Target, a mycobacterial oxidoreductase (possibly one domain of it): MSDSQSDPTSDDPIDDVAPGDIIVVDRGDGDRPYKVVHKASSDAGFLVTFEDDDAETFQLDLAAGTCVTRSLESKWESAQSPTPHSDGTASD

Starting binder, a nanobody (VHH): QVQLQESGGGLVQAGGSLRLSCAASEHTYYISATGWFRQAPGKEREFVAAIRWIDGSTYYADSVKGRFTISRDNAKRTQYLQMSSLKPEDTAVYYCAALRAGYSGWEPENFGYWGQGTQVTVSS

Co-folded model of the target and the binder:
């Protein structure tokens, strides 16, 4: 029972990411979703702690303004869900 | 998936110089450091140099300190290894690599993306 072809995502600055958000990270074994469990200030921006399915954690030190891929998949597929990023056109 | 492509290897006389390049196929926020490893025939792959992307900090194996310089150009998604005062013992296949997200230390198993390698041969 896999999901459809792809999960919706948005590109957001790390500055706007909060605990509970899901961020796509490739740790060398392909893109995977990880939950943000903590975000602290650092000299260059933010020290962000992520958690995997096994409750193991890791951190990334990300410069302020760095755009990350946030997964929008949620059990709350409500009418106020973000507009999907793709309708087949990349340029305006 | 990020892909890494090395270039700049070749044959050079002892005392000479070479500059290796490594281009990444895309910008990736989850790559915190990149570097170079090398492997000579019959030997284990060994760490050469690394650079952290957030602050530009550089790290070198003792055997190359003072002779090699790692740098990067963020606009071109490219890192460089400037090799000078080359010696026959520098002969090896050189691999560009990127650190797995959340890992530290320069052990090869902590690197999750590898280029195909480029041969450097230093003749006496």
């Amino acid at each position: 029972m896999s999901d459809s072809q792809s999960d919706p995502t948005s590109d957001d600055p790390i500055d706007d990411v909060a605990p509970g958000d899901i961020i796509v990270v490739d740790r060398g074994d392909g893109d995977r979703p990880y939950k943000v469990v903590h975000k602290a200030s650092s000299d260059a921006g933010f020290l962000v702690t992520f958690e995997d399915d096994d409750a193991e954690t890791f951190q990334l030190d990300l410069a302020a303004g760095t755009c990350v891929t946030r997964s929008l998949e949620s059990k709350w597929e409500s009418a106020q869900s973000p507009t999907p990023h793709s309708d087949g056109t990349a340029s305006d | 998936q990020v892909q890494l492509q090395e270039s700049g290897g070749g044959l050079v006389q002892a005392g000479g110089s070479l500059r290796l390049s490594c281009a990444a196929s895309e910008h990736t926020y989850y790559i915190s450091a990149t570097g170079w490893f090398r492997q000579a025939p019959g030997k284990e792959r060994e760490f050469v140099a690394a650079i952290r992307w957030i602050d530009g900090s550089t790290y070198y194996a003792d055997s190359v300190k003072g002779r090699f310089t790692i740098s990067r150009d963020n606009a071109k998604r490219t890192q460089y290894l400037q090799m000078s005062s080359l010696k026959p013992e520098d002969t090896a296949v050189y691999y560009c690599a990127a650190l797995r997200a959340g890992y530290s230390g320069w052990e090869p198993e902590n690197f999750g993306y590898w280029g195909q390698g480029t041969q450097v041969t230093v003749s006496s």

The site combines a largely hydrophobic strand surface, including target Ile23, Val25, Leu60, Leu62 and Val68, with a polar loop formed by Asp26, Arg27 and Gly28. The nanobody sets CDR1 against the strands, CDR2 near Ala44, Asp61 and Leu62, and CDR3 along the loop. Residues are numbered sequentially along each chain, not by an antibody scheme.

Every structure and binding outcome here comes from computation, with no experimental measurement. Each round edits the baseline, the best nanobody so far, which is initially the starting design.

## Round 1: Y103D

Y103D, in CDR3, sharply lowers predicted affinity. Binder Tyr103 packs against target Arg27, whereas aspartate forms a salt bridge with it, and binder Ala101 loses its own packing on that arginine. The charge pair apparently cannot replace the broad surface of a ring.

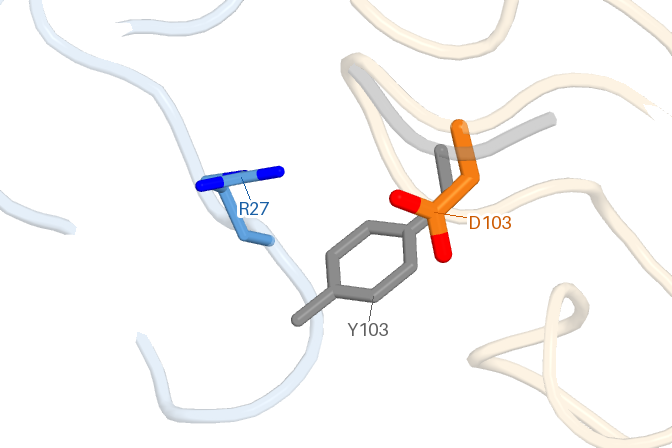
Y103D beside target Arg27, with the old side chain in gray, the new one in orange and the target in blue. These views use one predicted model apiece and draw its polar contacts as dashes; a bond that most other predictions lack is treated as absent in the text.

## Round 2: Y103E

With Y103E, predicted affinity also falls, though less steeply. Glutamate only grazes target Arg27, giving up the tyrosine's packing. Together, the acidic variants suggest that covering this arginine matters more than matching its charge.

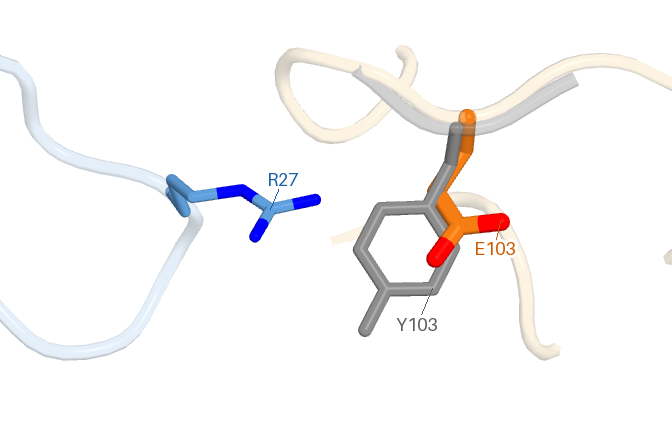
Y103E next to target Arg27.

## Round 3: Y29Q

Y29Q, in CDR1, is expected to give a much weaker binder. Tyr29 lies against target Ile23, Val68 and Thr69 and hydrogen-bonds to the backbone of Val24 and Thr69. With glutamine, the model finds no reliable binding arrangement. A flexible amide can form hydrogen bonds but is probably a poor cover for this hydrophobic patch.

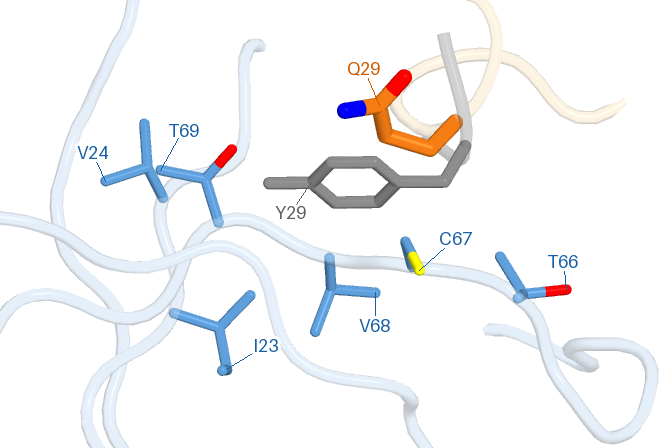
Y29Q, overlaid on the baseline pose, with target Ile23, Val24, Val68 and Thr69.

## Round 4: G102L

G102L makes the nanobody far less likely to bind, by the model. Gly102 of CDR3 sits just at the edge of contact with target Arg27, Phe58, Gln59 and Leu60, and the leucine variant cannot be placed with confidence. Despite the hydrophobic neighbors, there may be no room for a side chain.

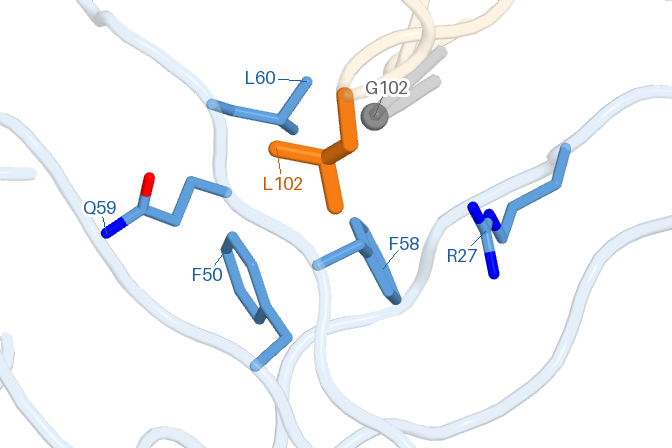
G102L, overlaid on the baseline pose, near target Arg27, Phe58, Gln59 and Leu60.

## Round 5: R100I

R100I is predicted to be very harmful. Arg100 of CDR3 packs on target Arg27 and hydrogen-bonds to its backbone, while isoleucine leaves the complex poorly defined. The shorter, nonpolar side chain cannot donate that bond, which may account for the loss.

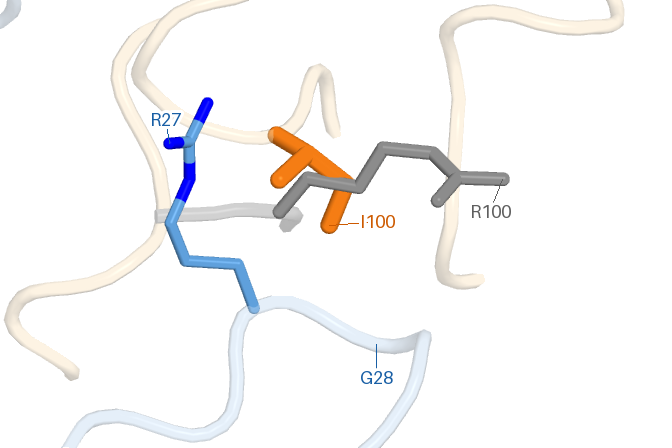
R100I beside target Arg27 and Gly28.

## Round 6: A101P

Predicted affinity drops steeply with A101P. Ala101 of CDR3 touches target Arg27 and bonds to it through its own backbone. Proline keeps both interactions and adds packing on Val25 and Asp26, so the contacts do not explain the drop. Its rigid ring might strain the CDR3 backbone.

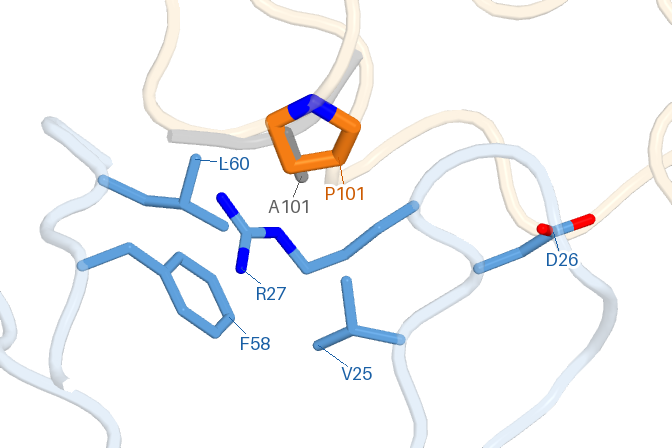
A101P with target Val25, Asp26 and Arg27.

## Round 7: Y30K

Y30K is expected to reduce affinity greatly. Tyr30 of CDR1 rests on target Val25 and Asp26, where the strand turns into the loop. Lysine could in principle pair with the aspartate, yet no dependable pose emerges, suggesting that the ring's packing is worth more.

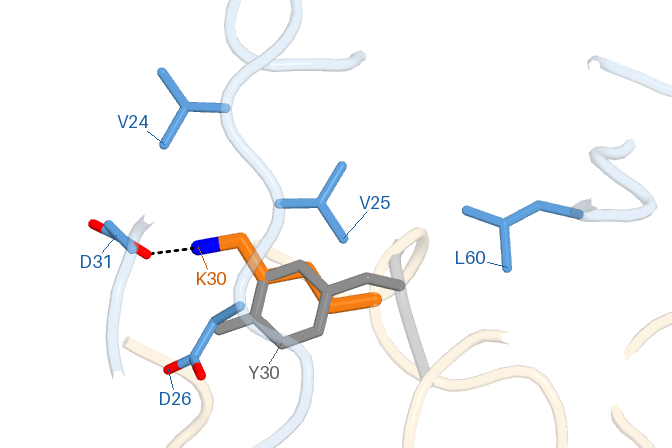
Y30K near target Val24, Val25, Asp26 and Asp31.

## Round 8: Y113L

The Y113L variant is expected to be a far weaker binder. Tyr113 of CDR3 packs on target Asp26 and Gly28, hydrogen-bonding to the backbone of both and to the Asp26 side chain. With leucine, the binding mode becomes uncertain. The edit removes ring and hydroxyl together, so this round cannot separate their roles.

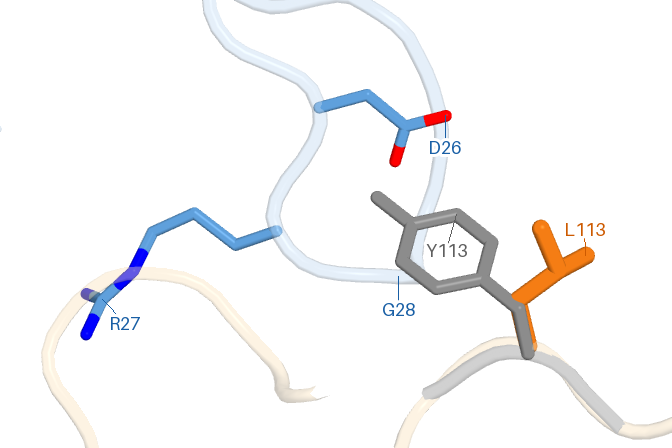
Y113L, overlaid on the baseline pose, beside target Asp26, Arg27 and Gly28.

## Round 9: L99I

L99I causes a large fall in predicted affinity. Leu99 of CDR3 makes no consistent contact with the target, yet its isomer yields no trustworthy pose. Contacts offer no explanation, although branching closer to the backbone could disturb the loop that presents binder residues 100 to 103.

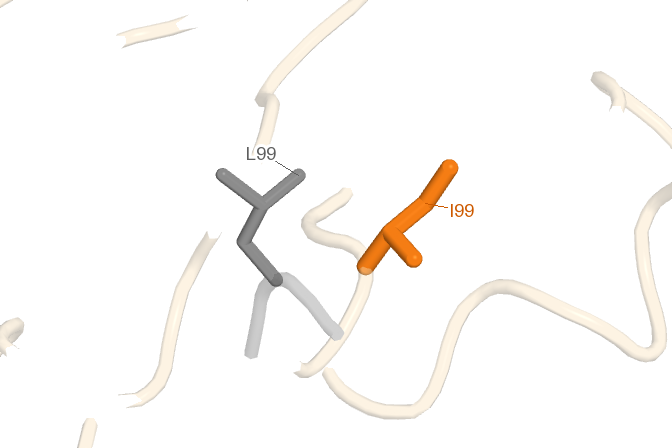
L99I, with no target residue close enough to be drawn.

## Round 10: Y29H

By the model, Y29H makes binding much less likely. Histidine abandons the tyrosine's contacts with target Ile23, Val24, Val68 and Thr69, instead touching Thr66 and bonding to the Cys67 backbone. Binder Tyr30 shifts from Asp26 to Val68 and bonds to the Val24 backbone, while binder Ala101 reaches Leu60. These gains do not appear to offset the loss of a larger, less polar ring from the patch.

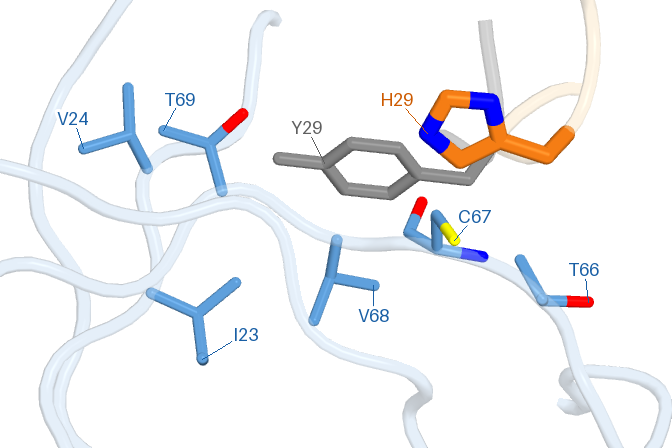
Y29H with target Ile23, Val24, Thr66, Cys67, Val68 and Thr69.

## Round 11: G102F

G102F is predicted to be strongly harmful. Where binder Gly102 skims target Arg27, Phe58, Gln59 and Leu60, phenylalanine leaves the nanobody without a settled position. As with leucine, crowding is a plausible cause.

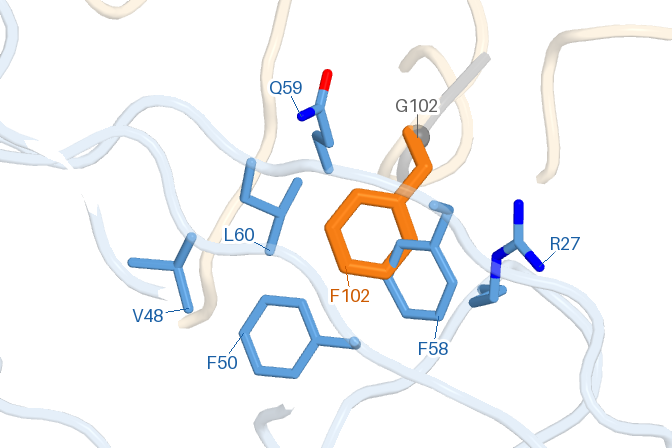
G102F, overlaid on the baseline pose, near target Arg27, Phe50, Phe58 and Leu60.

## Round 12: Y29I

Predicted affinity falls markedly with Y29I. No convincing pose replaces the one in which binder Tyr29 spans target Ile23, Val68 and Thr69. Hydrophobicity alone seems insufficient, perhaps because isoleucine lacks the ring's reach and flat face.

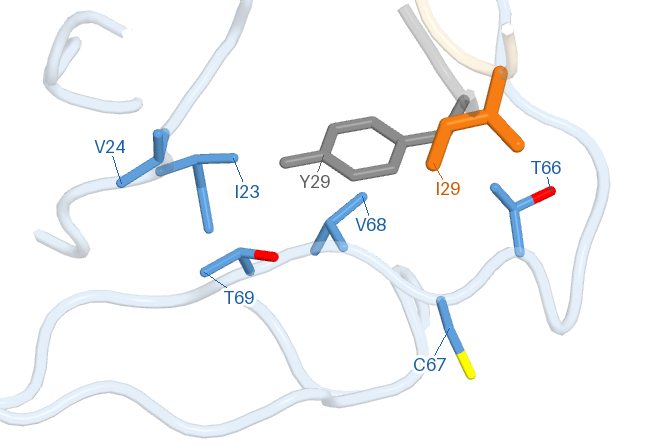
Y29I near target Ile23, Val24, Val68 and Thr69.

## Round 13: Y30E

Y30E is expected to weaken binding substantially. The ring that covers target Val25 and Asp26 is gone, and the model cannot orient the variant reliably. Repulsion from Asp26 may contribute, but lysine fares poorly too, so lost packing is the simpler shared explanation.

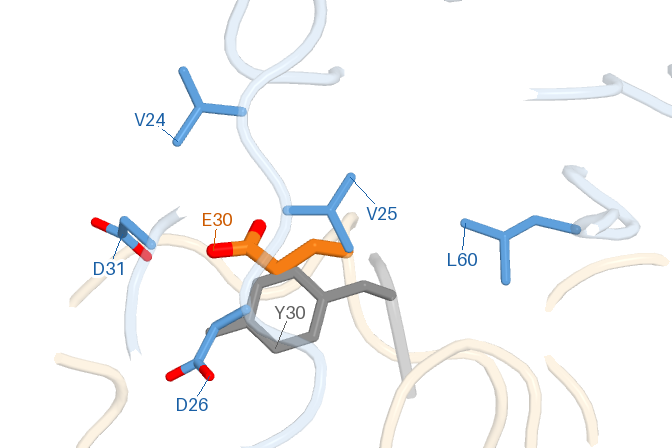
Y30E near target Val24, Val25, Asp26 and Asp31.

## Round 14: Y29F

With Y29F, predicted affinity rises. Removing the hydroxyl sacrifices the hydrogen bonds to the backbone of target Val24 and Thr69, but the ring stays on Ile23 and Val68 and now meets Val25. The patch seems to prefer a wholly nonpolar aromatic ring, possibly because burying the hydroxyl costs more than its bonds return. This variant becomes the baseline.

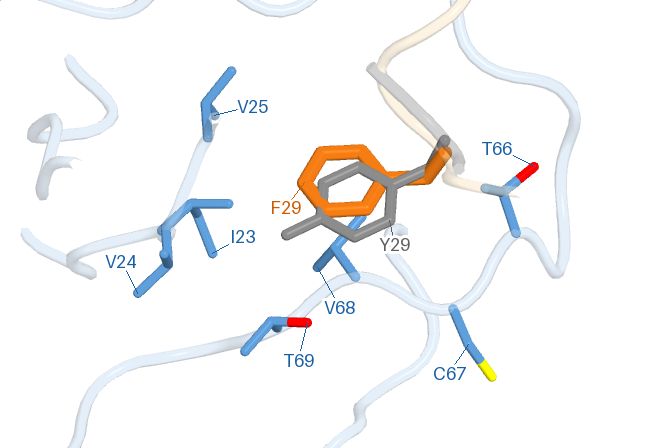
Y29F among target Ile23, Val24, Val25, Val68 and Thr69.

## Round 15: F29L

F29L is expected to reduce affinity severely. Binder Phe29 bridges target Ile23, Val25 and Val68, whereas leucine supports no well-defined complex. Taken with the isoleucine result, this points to a need for aromatic size and shape, and Phe29 stays.

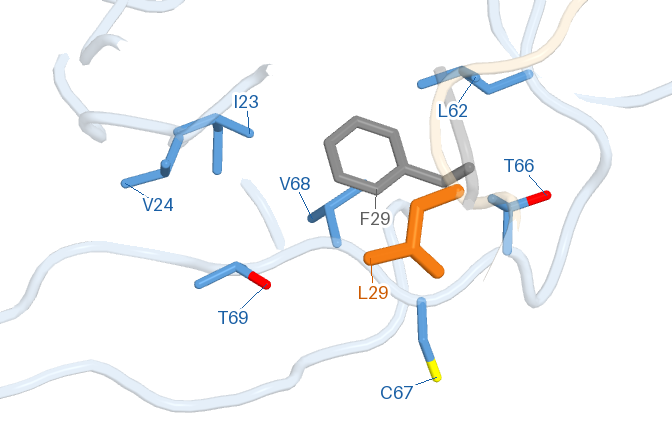
F29L near target Ile23, Leu62, Val68 and Thr69.

## Round 16: G102N

The model rates G102N as far less likely to bind. Asparagine is smaller and more polar than the earlier replacements for binder Gly102, but it too gives no secure placement beside target Arg27 and the Phe58 to Leu60 strand. The position probably needs either glycine's lack of bulk or its unusual backbone freedom.

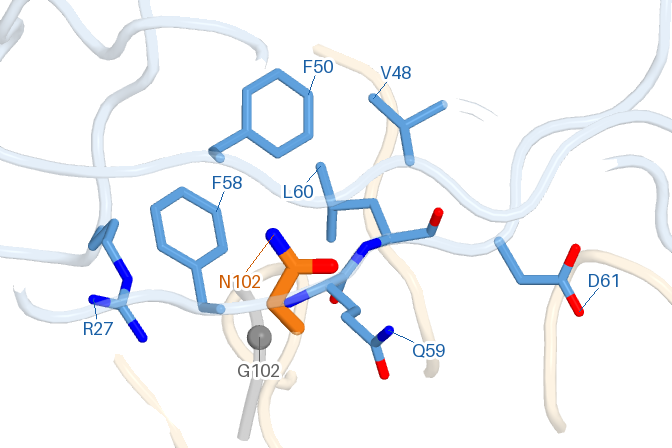
G102N, overlaid on the baseline pose, near target Arg27, Phe58, Gln59 and Leu60.

## Round 17: R52G

R52G, in CDR2, is predicted to do considerable harm. Neither arginine nor glycine holds a lasting contact with the target, so the contacts leave this unexplained. Arg52 may support the nanobody's loops or supply a favorable charge toward this acidic target.

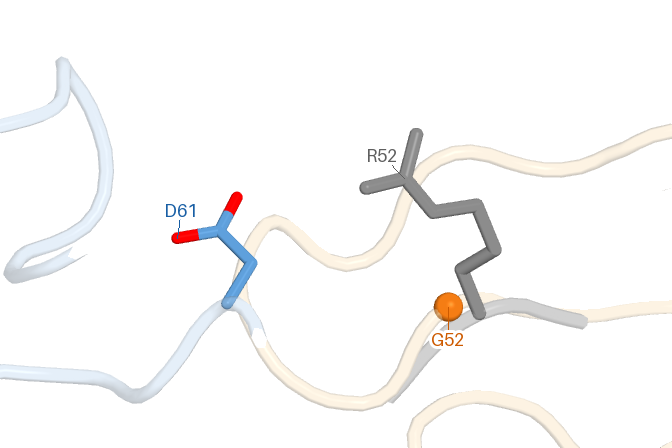
R52G with target Asp61.

## Round 18: Y113F

Y113F is expected to enhance affinity. Phenylalanine gives up the tyrosine's hydrogen bonds to target Asp26 and Gly28, and packs along Asp26, Arg27 and Gly28, where tyrosine in this baseline packs only on Gly28. Binder Ala101 also moves its packing from Arg27 to Leu60. Given the leucine result, the flat ring appears to be what this loop needs, and the edit is kept.

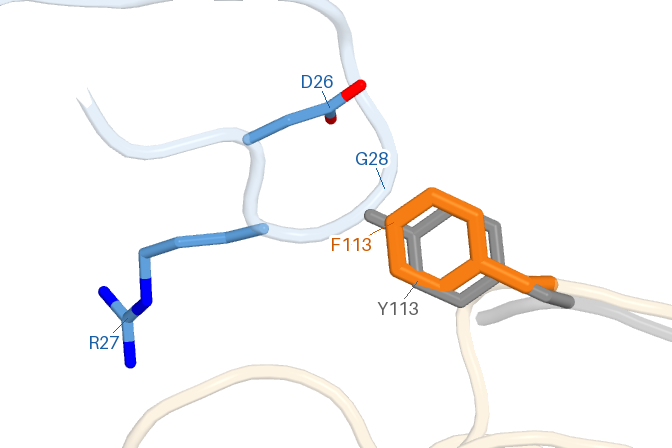
Y113F against target Asp26, Arg27 and Gly28.

## Final design

The best design is Y29F+Y113F, which has a confidently modelled interface and is expected to be a much stronger binder than the starting nanobody.

Final sequence: QVQLQESGGGLVQAGGSLRLSCAASEHTFYISATGWFRQAPGKEREFVAAIRWIDGSTYYADSVKGRFTISRDNAKRTQYLQMSSLKPEDTAVYYCAALRAGYSGWEPENFGFWGQGTQVTVSS

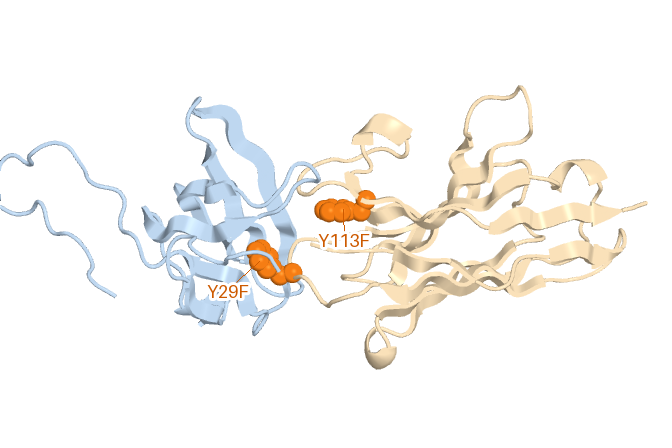
The final complex, with the target in pale blue, the binder in pale orange and the changed side chains as orange spheres.

## What the target wants from a binder

The predictions favor aromatic packing on both the strands and the loop. Phenylalanine is preferred at binder position 29, where it finally contacts target Ile23, Val25, Leu62, Val68 and Thr69, and at 113, along Asp26 to Gly28. At both positions it outperforms tyrosine despite losing hydrogen bonds. Binder Tyr30 on target Val25 and Asp26, and Tyr103 on Arg27, are favored over the charged replacements tried.

The models also favor keeping the center of CDR3 intact. Binder Arg100 and Ala101 hydrogen-bond with target Arg27, Ala101 packs on Phe58 and Leu60, and position 102 does best as glycine. In CDR2, Ile54 contacts target Ala44, Asp61 and Ala63 but is untested.

The changes to avoid, by these predictions, are aliphatic or polar replacements for the ring at 29, leucine at 113, charges at 30, acids at 103, isoleucine at 100, proline at 101 and added bulk at 102. Binder Leu99 and Arg52 are also best retained, even though neither steadily touches the target.